Scientist: The site on cystatin cpi-2 from Brugia malayi mixes acidic side chains with a loop tryptophan and nonpolar patches. How does an antibody Fv cover the greasy parts without leaving buried charges unpaired?

The target is: LIHRREIPHMESKGQMQRGQVLLGGWQERSPEDNEILELLPSVLTKVNQQSNDEYHLMPIKLLNVSSQVVAGVKYKMEVQVARSECKKSASEQVNLKTCKKLEGHPDQVMTLEVWEKPWEDFLQVNILETKVLSSV

The starting Fv, numbered sequentially along each chain, is: VH: EVQLVQSGAEVKKPGASVKVSCKASGYTFILYNIHWVRQAPGQGLEWIGGIYIFLGKTIYRRKFQGRVTMTADTSTSTVYMELSSLRSEDTAVYYCARSRFYSFEYWGQGTLVTVSS VL: DVQVTQSPSSLSASVGDRVTITCRSSQSVLNDNGDYTLSWYLHKPGKAPQLLIYEASNRASGVPDRFSGSGSGTDFTLTISSLQPEDFATYYCMQYDPGTQTFGQGTKVEIK

Predicted structure:
């Protein structure tokens, strides 16, 4: 079991903590987990809403992901993304899986913090870091 | 793997009540809402209501208000829908479904409820 | 309450055809969070409904890429780019509004 519950009725003590057990407090997840892969399009939608790029960024590969059960679930993800040929001004709706990669631009790796509260359809995405891959 | 497993078919007389169960597995039960949808013979899909387990709230379509009750048992990860004052038009297949992303991504196998008139 | 209307109510098509089904909601499906709250489902007799498209355009896990969703505002489209024999089914759109979930009346697709 990779989950730790943060729900008040669960007895895991107000001191959630003895130092070693709480290192990071996060659990590694498989990048191939369907629950996470289904989250990724919504995450990229939020990334693109925050971006000023002329083109939608599309996911290339989910490199790693960890999660923490709190009030909801927090994820920390590294996602390899690329500019796509899909312009933000061209369509109101974009299925990123049908967009072709825009050639001539290096891929990027984004480190994201994602907070999901499914019971209220809440999704928040913070871009923590962006690295441009040197060899494209 | 996310699974929703429903209780078996029921045959009821008009005026009785039916209680259908939906046992969830493969995910953190209280974080996700469960909705109930039915399909009567020859009809489309009809949303009945939902239970917001984390919040301890229920919301029912107006047409069912007063006849439907949804509850959850977190110790068994099971949701129940009870429909009272049954009529022949309540004959339908009843589905539970887990919501995420404003949609119903996982469904139970369905429970046929037949109300003999 | 939100009204959701599908068109057409039924259609016949051949394997390989491009099929388009439309869904119109009485109110905008783009909510205050910038999320589209419209989804598409496939339903075959004797089976549970299956989610095809969520948030208007996102394909659900395991759904073939011949299925796509598009649209804006109140008008949305499900497209099947090359109809296959297994695509015989009834298709529903659904508008998710806090406190009320509304299905369209369904579109029956018959394959020859």

Colleague: The structures and binding outcomes here all come from computational prediction, not measurement. At the start, the heavy chain surrounds target W119 and offers arginines to target E35 and E116. The light chain lies along the target's helix, from N34 to K46, and reaches its loop around Q93.

Scientist: Is binding preserved, improved, or reduced following heavy-chain F54->L + F104->L + E105->H?

Colleague: Improved, in the prediction, so this mutant becomes the current lead. In CDR-H3, E105 sits near target E35 and E38, whereas histidine hydrogen-bonds to E38. Heavy-chain 54 still touches target W119, and 104 has no steady contact. Relief of charge repulsion is a plausible cause, though the substitutions come together.

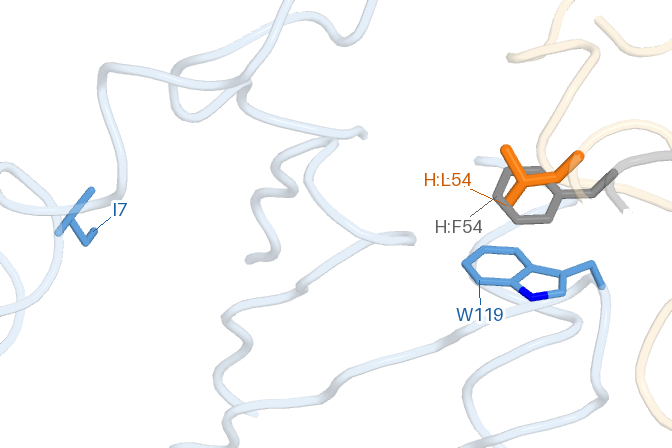
Heavy-chain F54->L near target I7 and W119, with the old side chain gray, the new one orange and target residues blue. Only one of the repeated predictions is pictured each time, with dashes for its possible hydrogen bonds; the discussion ignores those that don't recur across predictions.

Scientist: Does heavy-chain T28->I + Y52->R with light-chain D35->F + P98->D give better affinity than the current lead has?

Colleague: Yes, slightly better predicted affinity, and all four carry forward. The pose shifts, with heavy-chain I28 against target V69 and heavy-chain R52 hydrogen-bonding to the target's W119 backbone. Light-chain 35 trades a salt bridge with target K46 for packing across S42, T45 and K46, while light-chain 98 makes no steady contact. Added burial may outweigh the lost charge pair.

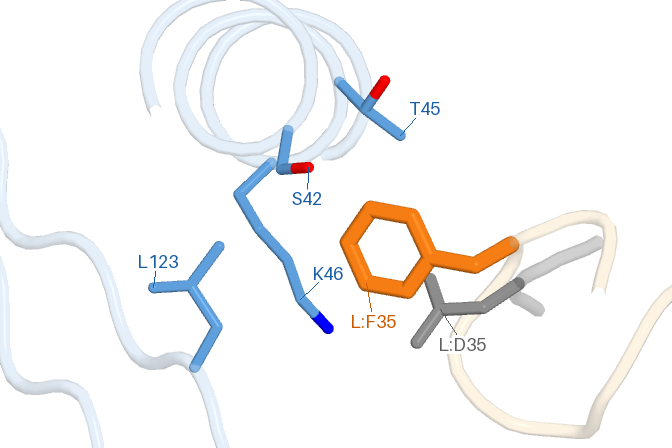
Light-chain D35->F with target S42, T45, K46 and L123.

Scientist: Is binding enhanced by heavy-chain N33->F + F101->V with light-chain N58->K?

Colleague: No, predicted binding is greatly diminished. In the current lead, these positions respectively hydrogen-bond to the target's W119 backbone, cover its E38 and L39, and touch its P41. The mutant cannot be placed reliably, so its contacts are unknown.

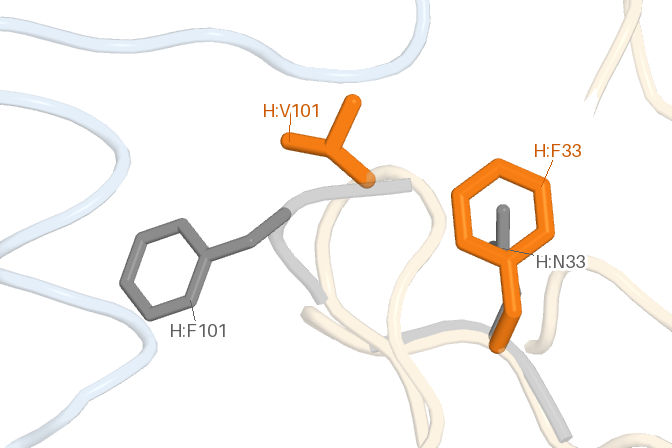
Heavy-chain F101->V + N33->F, with the previous binder laid onto the new pose.

Scientist: Is light-chain S57->T + N58->F an improvement?

Colleague: No, it's predicted to be on par, and the current lead stays. In CDR-L2, threonine exchanges a hydrogen bond to target Q93 for bonds with V94 and N95, and phenylalanine keeps the contact with target P41. More contact with that target loop brings no evident gain.

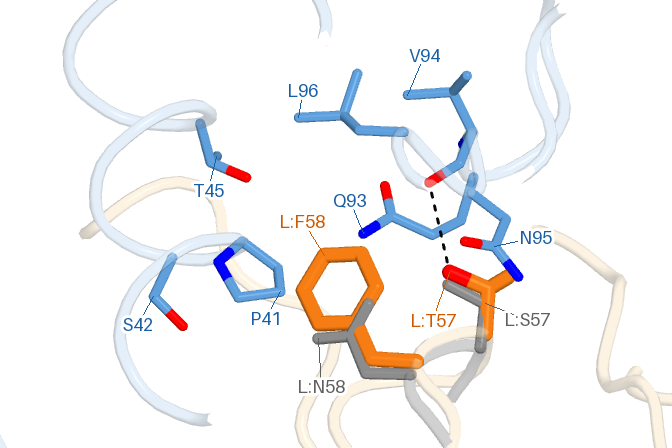
Light-chain S57->T + N58->F with target P41, Q93, V94 and N95.

Scientist: Heavy-chain L31->V with light-chain Y96->H: keep or toss?

Colleague: Toss; modelled binding worsens. The shorter valine in CDR-H1 holds target W119 but loses G72, and histidine in CDR-L3 drops the tyrosine's hydrogen bond to target D121. Either loss could matter.

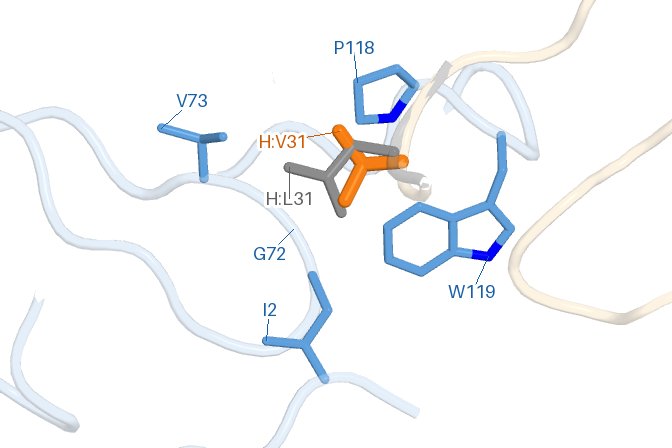
Heavy-chain L31->V with target G72, V73, P118 and W119.

Scientist: Is binding preserved, improved, or reduced following heavy-chain I28->T + L54->F + F101->L + H105->F?

Colleague: Preserved, by prediction, and none is adopted. Threonine only grazes target V69, while position 54 stays against target W119. Leucine keeps target L39 but releases E38, which the phenylalanine at 105 touches without histidine's hydrogen bond.

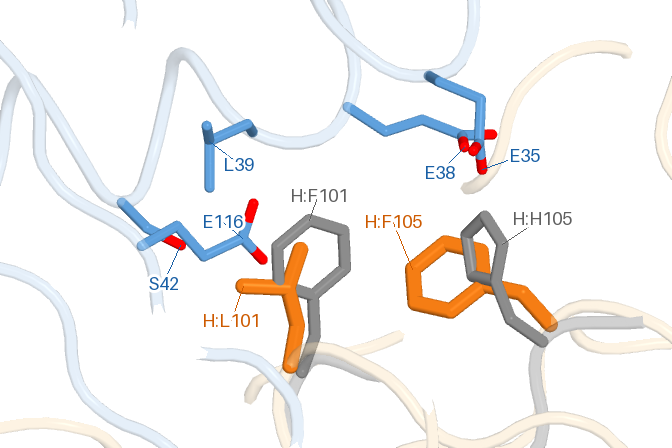
Heavy-chain F101->L + H105->F with target E35, E38 and L39.

Scientist: Does heavy-chain I53->P + L54->R give better affinity?

Colleague: Yes, better computed affinity, making this the current lead. The contacts don't explain it: neither new CDR-H2 residue steadily touches the target, and leucine's contact with target W119 disappears. Proline might stiffen the loop, or arginine might suit an exposed position.

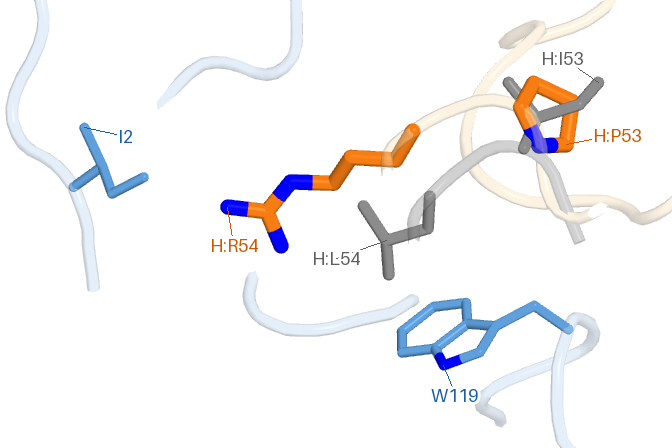
Heavy-chain I53->P + L54->R with target I2 and W119.

Scientist: Is binding enhanced by heavy-chain Y32->F + F101->L with light-chain V29->T + F35->E?

Colleague: No, it's predicted to be diminished. Light-chain 35 gives up its aromatic cover of the helix for a hydrogen bond to target T45, and light-chain Y96 loses its bond to target D121. Light-chain 29 stays out of contact. Heavy-chain 32 keeps target P118 and heavy-chain 101 keeps L39, though not E38, so the light-chain losses seem the likelier cause.

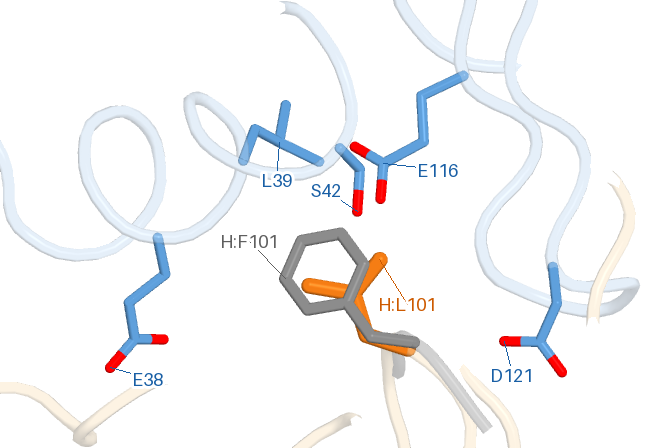
Heavy-chain F101->L with target E38, L39 and D121.

Scientist: Is heavy-chain R54->F + F101->L + S103->G + H105->R an improvement?

Colleague: No, it's a slight step backward in the prediction. Arginine at 105 turns the hydrogen bond with target E38 into a salt bridge, but leucine lets go of that glutamate. Heavy-chain 54 and 103 make no steady contact, although glycine may loosen CDR-H3.

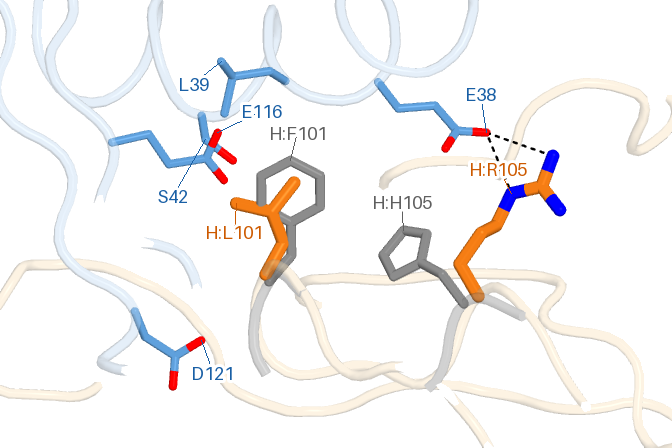
Heavy-chain F101->L + H105->R with target E38, L39 and S42.

Scientist: Light-chain N58->V: keep or toss?

Colleague: Toss; predicted binding worsens. Valine retains target P41 and adds K97, but the pose shifts and the heavy chain loses contacts with target G72, E38 and E35. Phenylalanine was tolerated here alongside another substitution, so the trouble may be branching near the backbone more than size.

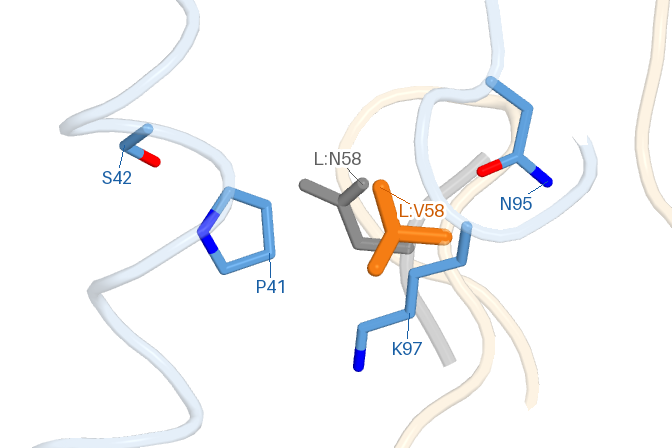
Light-chain N58->V with target P41, S42, N95 and K97.

Scientist: What happens to binding after heavy-chain R52->Y + R100->W with light-chain N58->M + A60->Y?

Colleague: It's predicted to be sharply reduced. The tyrosines contact target W119 and E38, and methionine reaches target P41 and N95. However, tryptophan forfeits the salt bridges to target E35 and E116 and, in a shifted pose, takes heavy-chain F101's place against target E38 and L39. Removing a positive charge among these acids is probably costly.

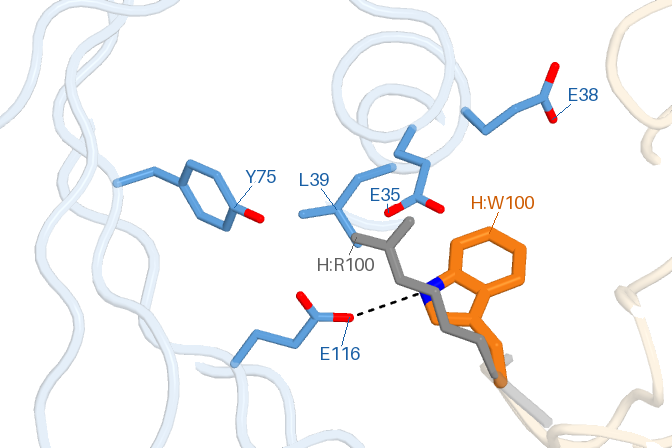
Heavy-chain R100->W with target E35, E38, L39 and E116.

Scientist: Does heavy-chain Y106->N give better affinity?

Colleague: No, about equal predicted affinity, so tyrosine stays. Its hydrogen bond and packing with target E35 vanish, suggesting that they are dispensable or offset by new light-chain contacts with target K46 and Q93.

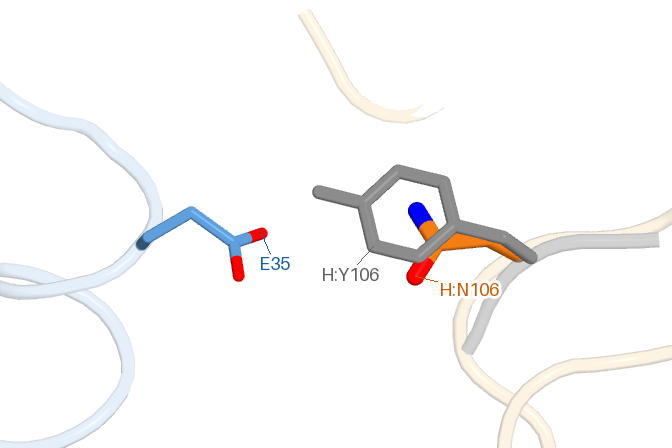
Heavy-chain Y106->N with target E35.

Scientist: Is binding enhanced by heavy-chain I28->V + L31->V + Y32->R + Y102->N?

Colleague: No, modelled binding is greatly diminished. Position 28 keeps target V69, asparagine bonds to target D121, and arginine gains salt bridges with target E35 and E116. Yet the pose moves, and heavy-chain 31 and N33 both lose target W119. New charge pairs apparently cannot replace that grip.

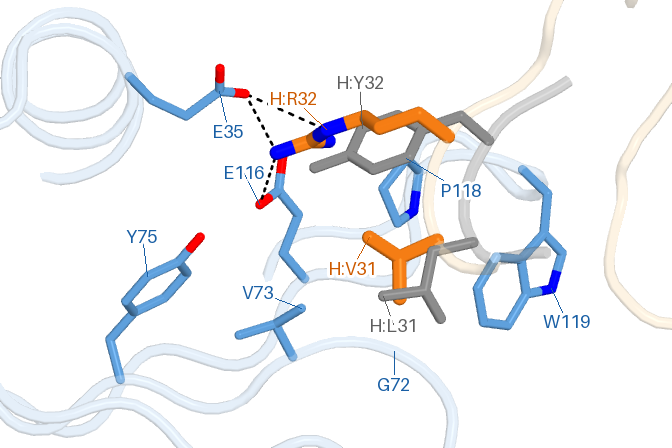
Heavy-chain L31->V + Y32->R with target E35, G72, E116, P118 and W119.

Scientist: Is heavy-chain S99->K an improvement?

Colleague: Yes, a slight predicted improvement, and it becomes the current lead. The CDR-H3 serine has no steady partner, whereas lysine is long enough to form a salt bridge with target D121. With no other substitution, that pairing is the likely reason.

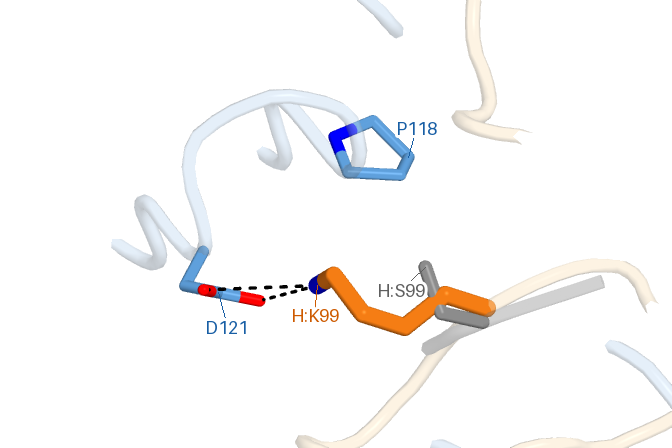
Heavy-chain S99->K with target P118 and D121.

Scientist: Heavy-chain I28->T + R52->Q + F101->L + H105->F: keep or toss?

Colleague: Either. Predicted binding is unaffected, and the current lead stands. Threonine moves from target V69 to S12 and G14, while glutamine, leucine and phenylalanine touch target W119, L39 and E38, respectively. Heavy-chain R100 loses its salt bridge to target E35, perhaps balanced by new contacts near the target's N-terminus.

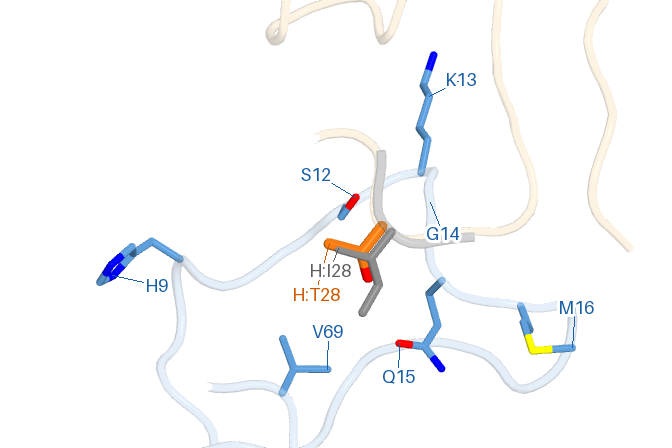
Heavy-chain I28->T with target S12, K13, G14 and V69.

Scientist: Is binding preserved, improved, or reduced following heavy-chain I28->Q + Y32->V + R52->V with light-chain N58->F?

Colleague: Heavily reduced, by prediction. Glutamine merely brushes target V69, and heavy-chain 32 leaves target P118. Heavy-chain 52 and light-chain 58 keep their partners, but the pose shifts and heavy-chain L31 and N33 lose their hydrogen bonds to target W119. A ring at heavy-chain 32 may help seat CDR-H1.

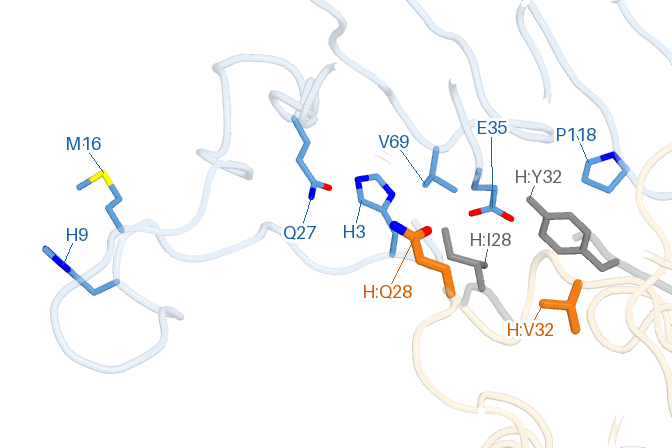
Heavy-chain I28->Q + Y32->V with target H3, Q27, V69 and P118.

Scientist: Does heavy-chain Y32->F + R52->K + F101->L with light-chain N33->K give better affinity?

Colleague: No, computed affinity is about equal, so none carries forward. In a shifted pose, phenylalanine still covers target P118 and leucine retains L39. The heavy-chain lysine leaves target W119 for the I2 backbone, and the light-chain lysine adds hydrogen bonds with target K46 and D121. These exchanges seem to cancel.

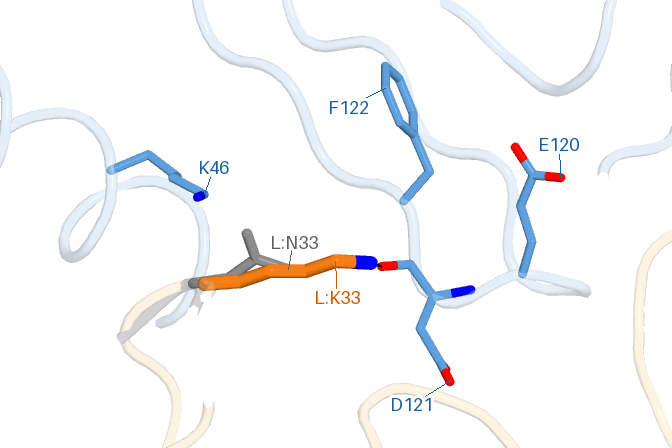
Light-chain N33->K with target K46, E120, D121 and F122.

Scientist: Which design comes out best overall?

Colleague: The one carrying heavy-chain T28->I + Y52->R + I53->P + F54->R + S99->K + F104->L + E105->H and light-chain D35->F + P98->D. It is predicted to bind far better than the start, with a confidently modelled interface.

Its sequence is: VH: EVQLVQSGAEVKKPGASVKVSCKASGYIFILYNIHWVRQAPGQGLEWIGGIRPRLGKTIYRRKFQGRVTMTADTSTSTVYMELSSLRSEDTAVYYCARKRFYSLHYWGQGTLVTVSS VL: DVQVTQSPSSLSASVGDRVTITCRSSQSVLNDNGFYTLSWYLHKPGKAPQLLIYEASNRASGVPDRFSGSGSGTDFTLTISSLQPEDFATYYCMQYDDGTQTFGQGTKVEIK

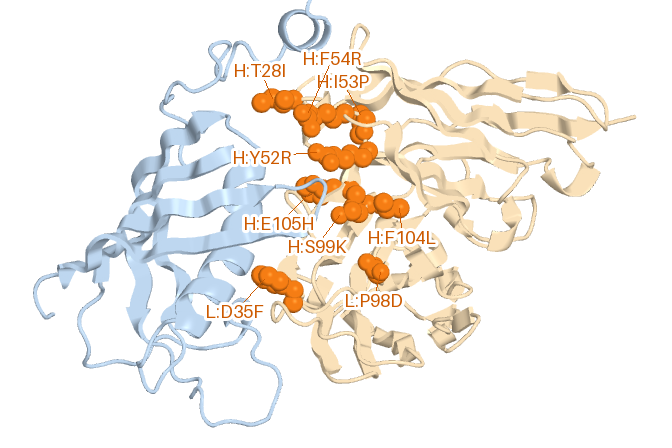
The final complex, with the target pale blue, the binder pale orange and side chains that differ from the start as orange spheres.

Scientist: So what does this target want from a binder?

Colleague: The predictions favor a CDR-H1 seated on target P118 and W119, with leucine at heavy-chain 31, an aromatic ring at 32 and a hydrogen-bonding asparagine at 33. They favor a positive CDR-H3, where heavy-chain R98, K99 and R100 meet the target's E35, D121 and E116, with a non-acidic residue at heavy-chain 105 and phenylalanine or leucine at 101. In the light chain, they favor an aromatic at 35 along the target helix, asparagine at 58 and a tyrosine at 96 that reaches target D121.

They disfavor an acid facing the target's glutamates, loss of the heavy-chain R100 charge, valine at light-chain 58, and extra contacts gained by pulling CDR-H1 off target W119. Most of these preferences are inferred from grouped substitutions; only heavy-chain 99 and 106 and light-chain 58 are varied alone.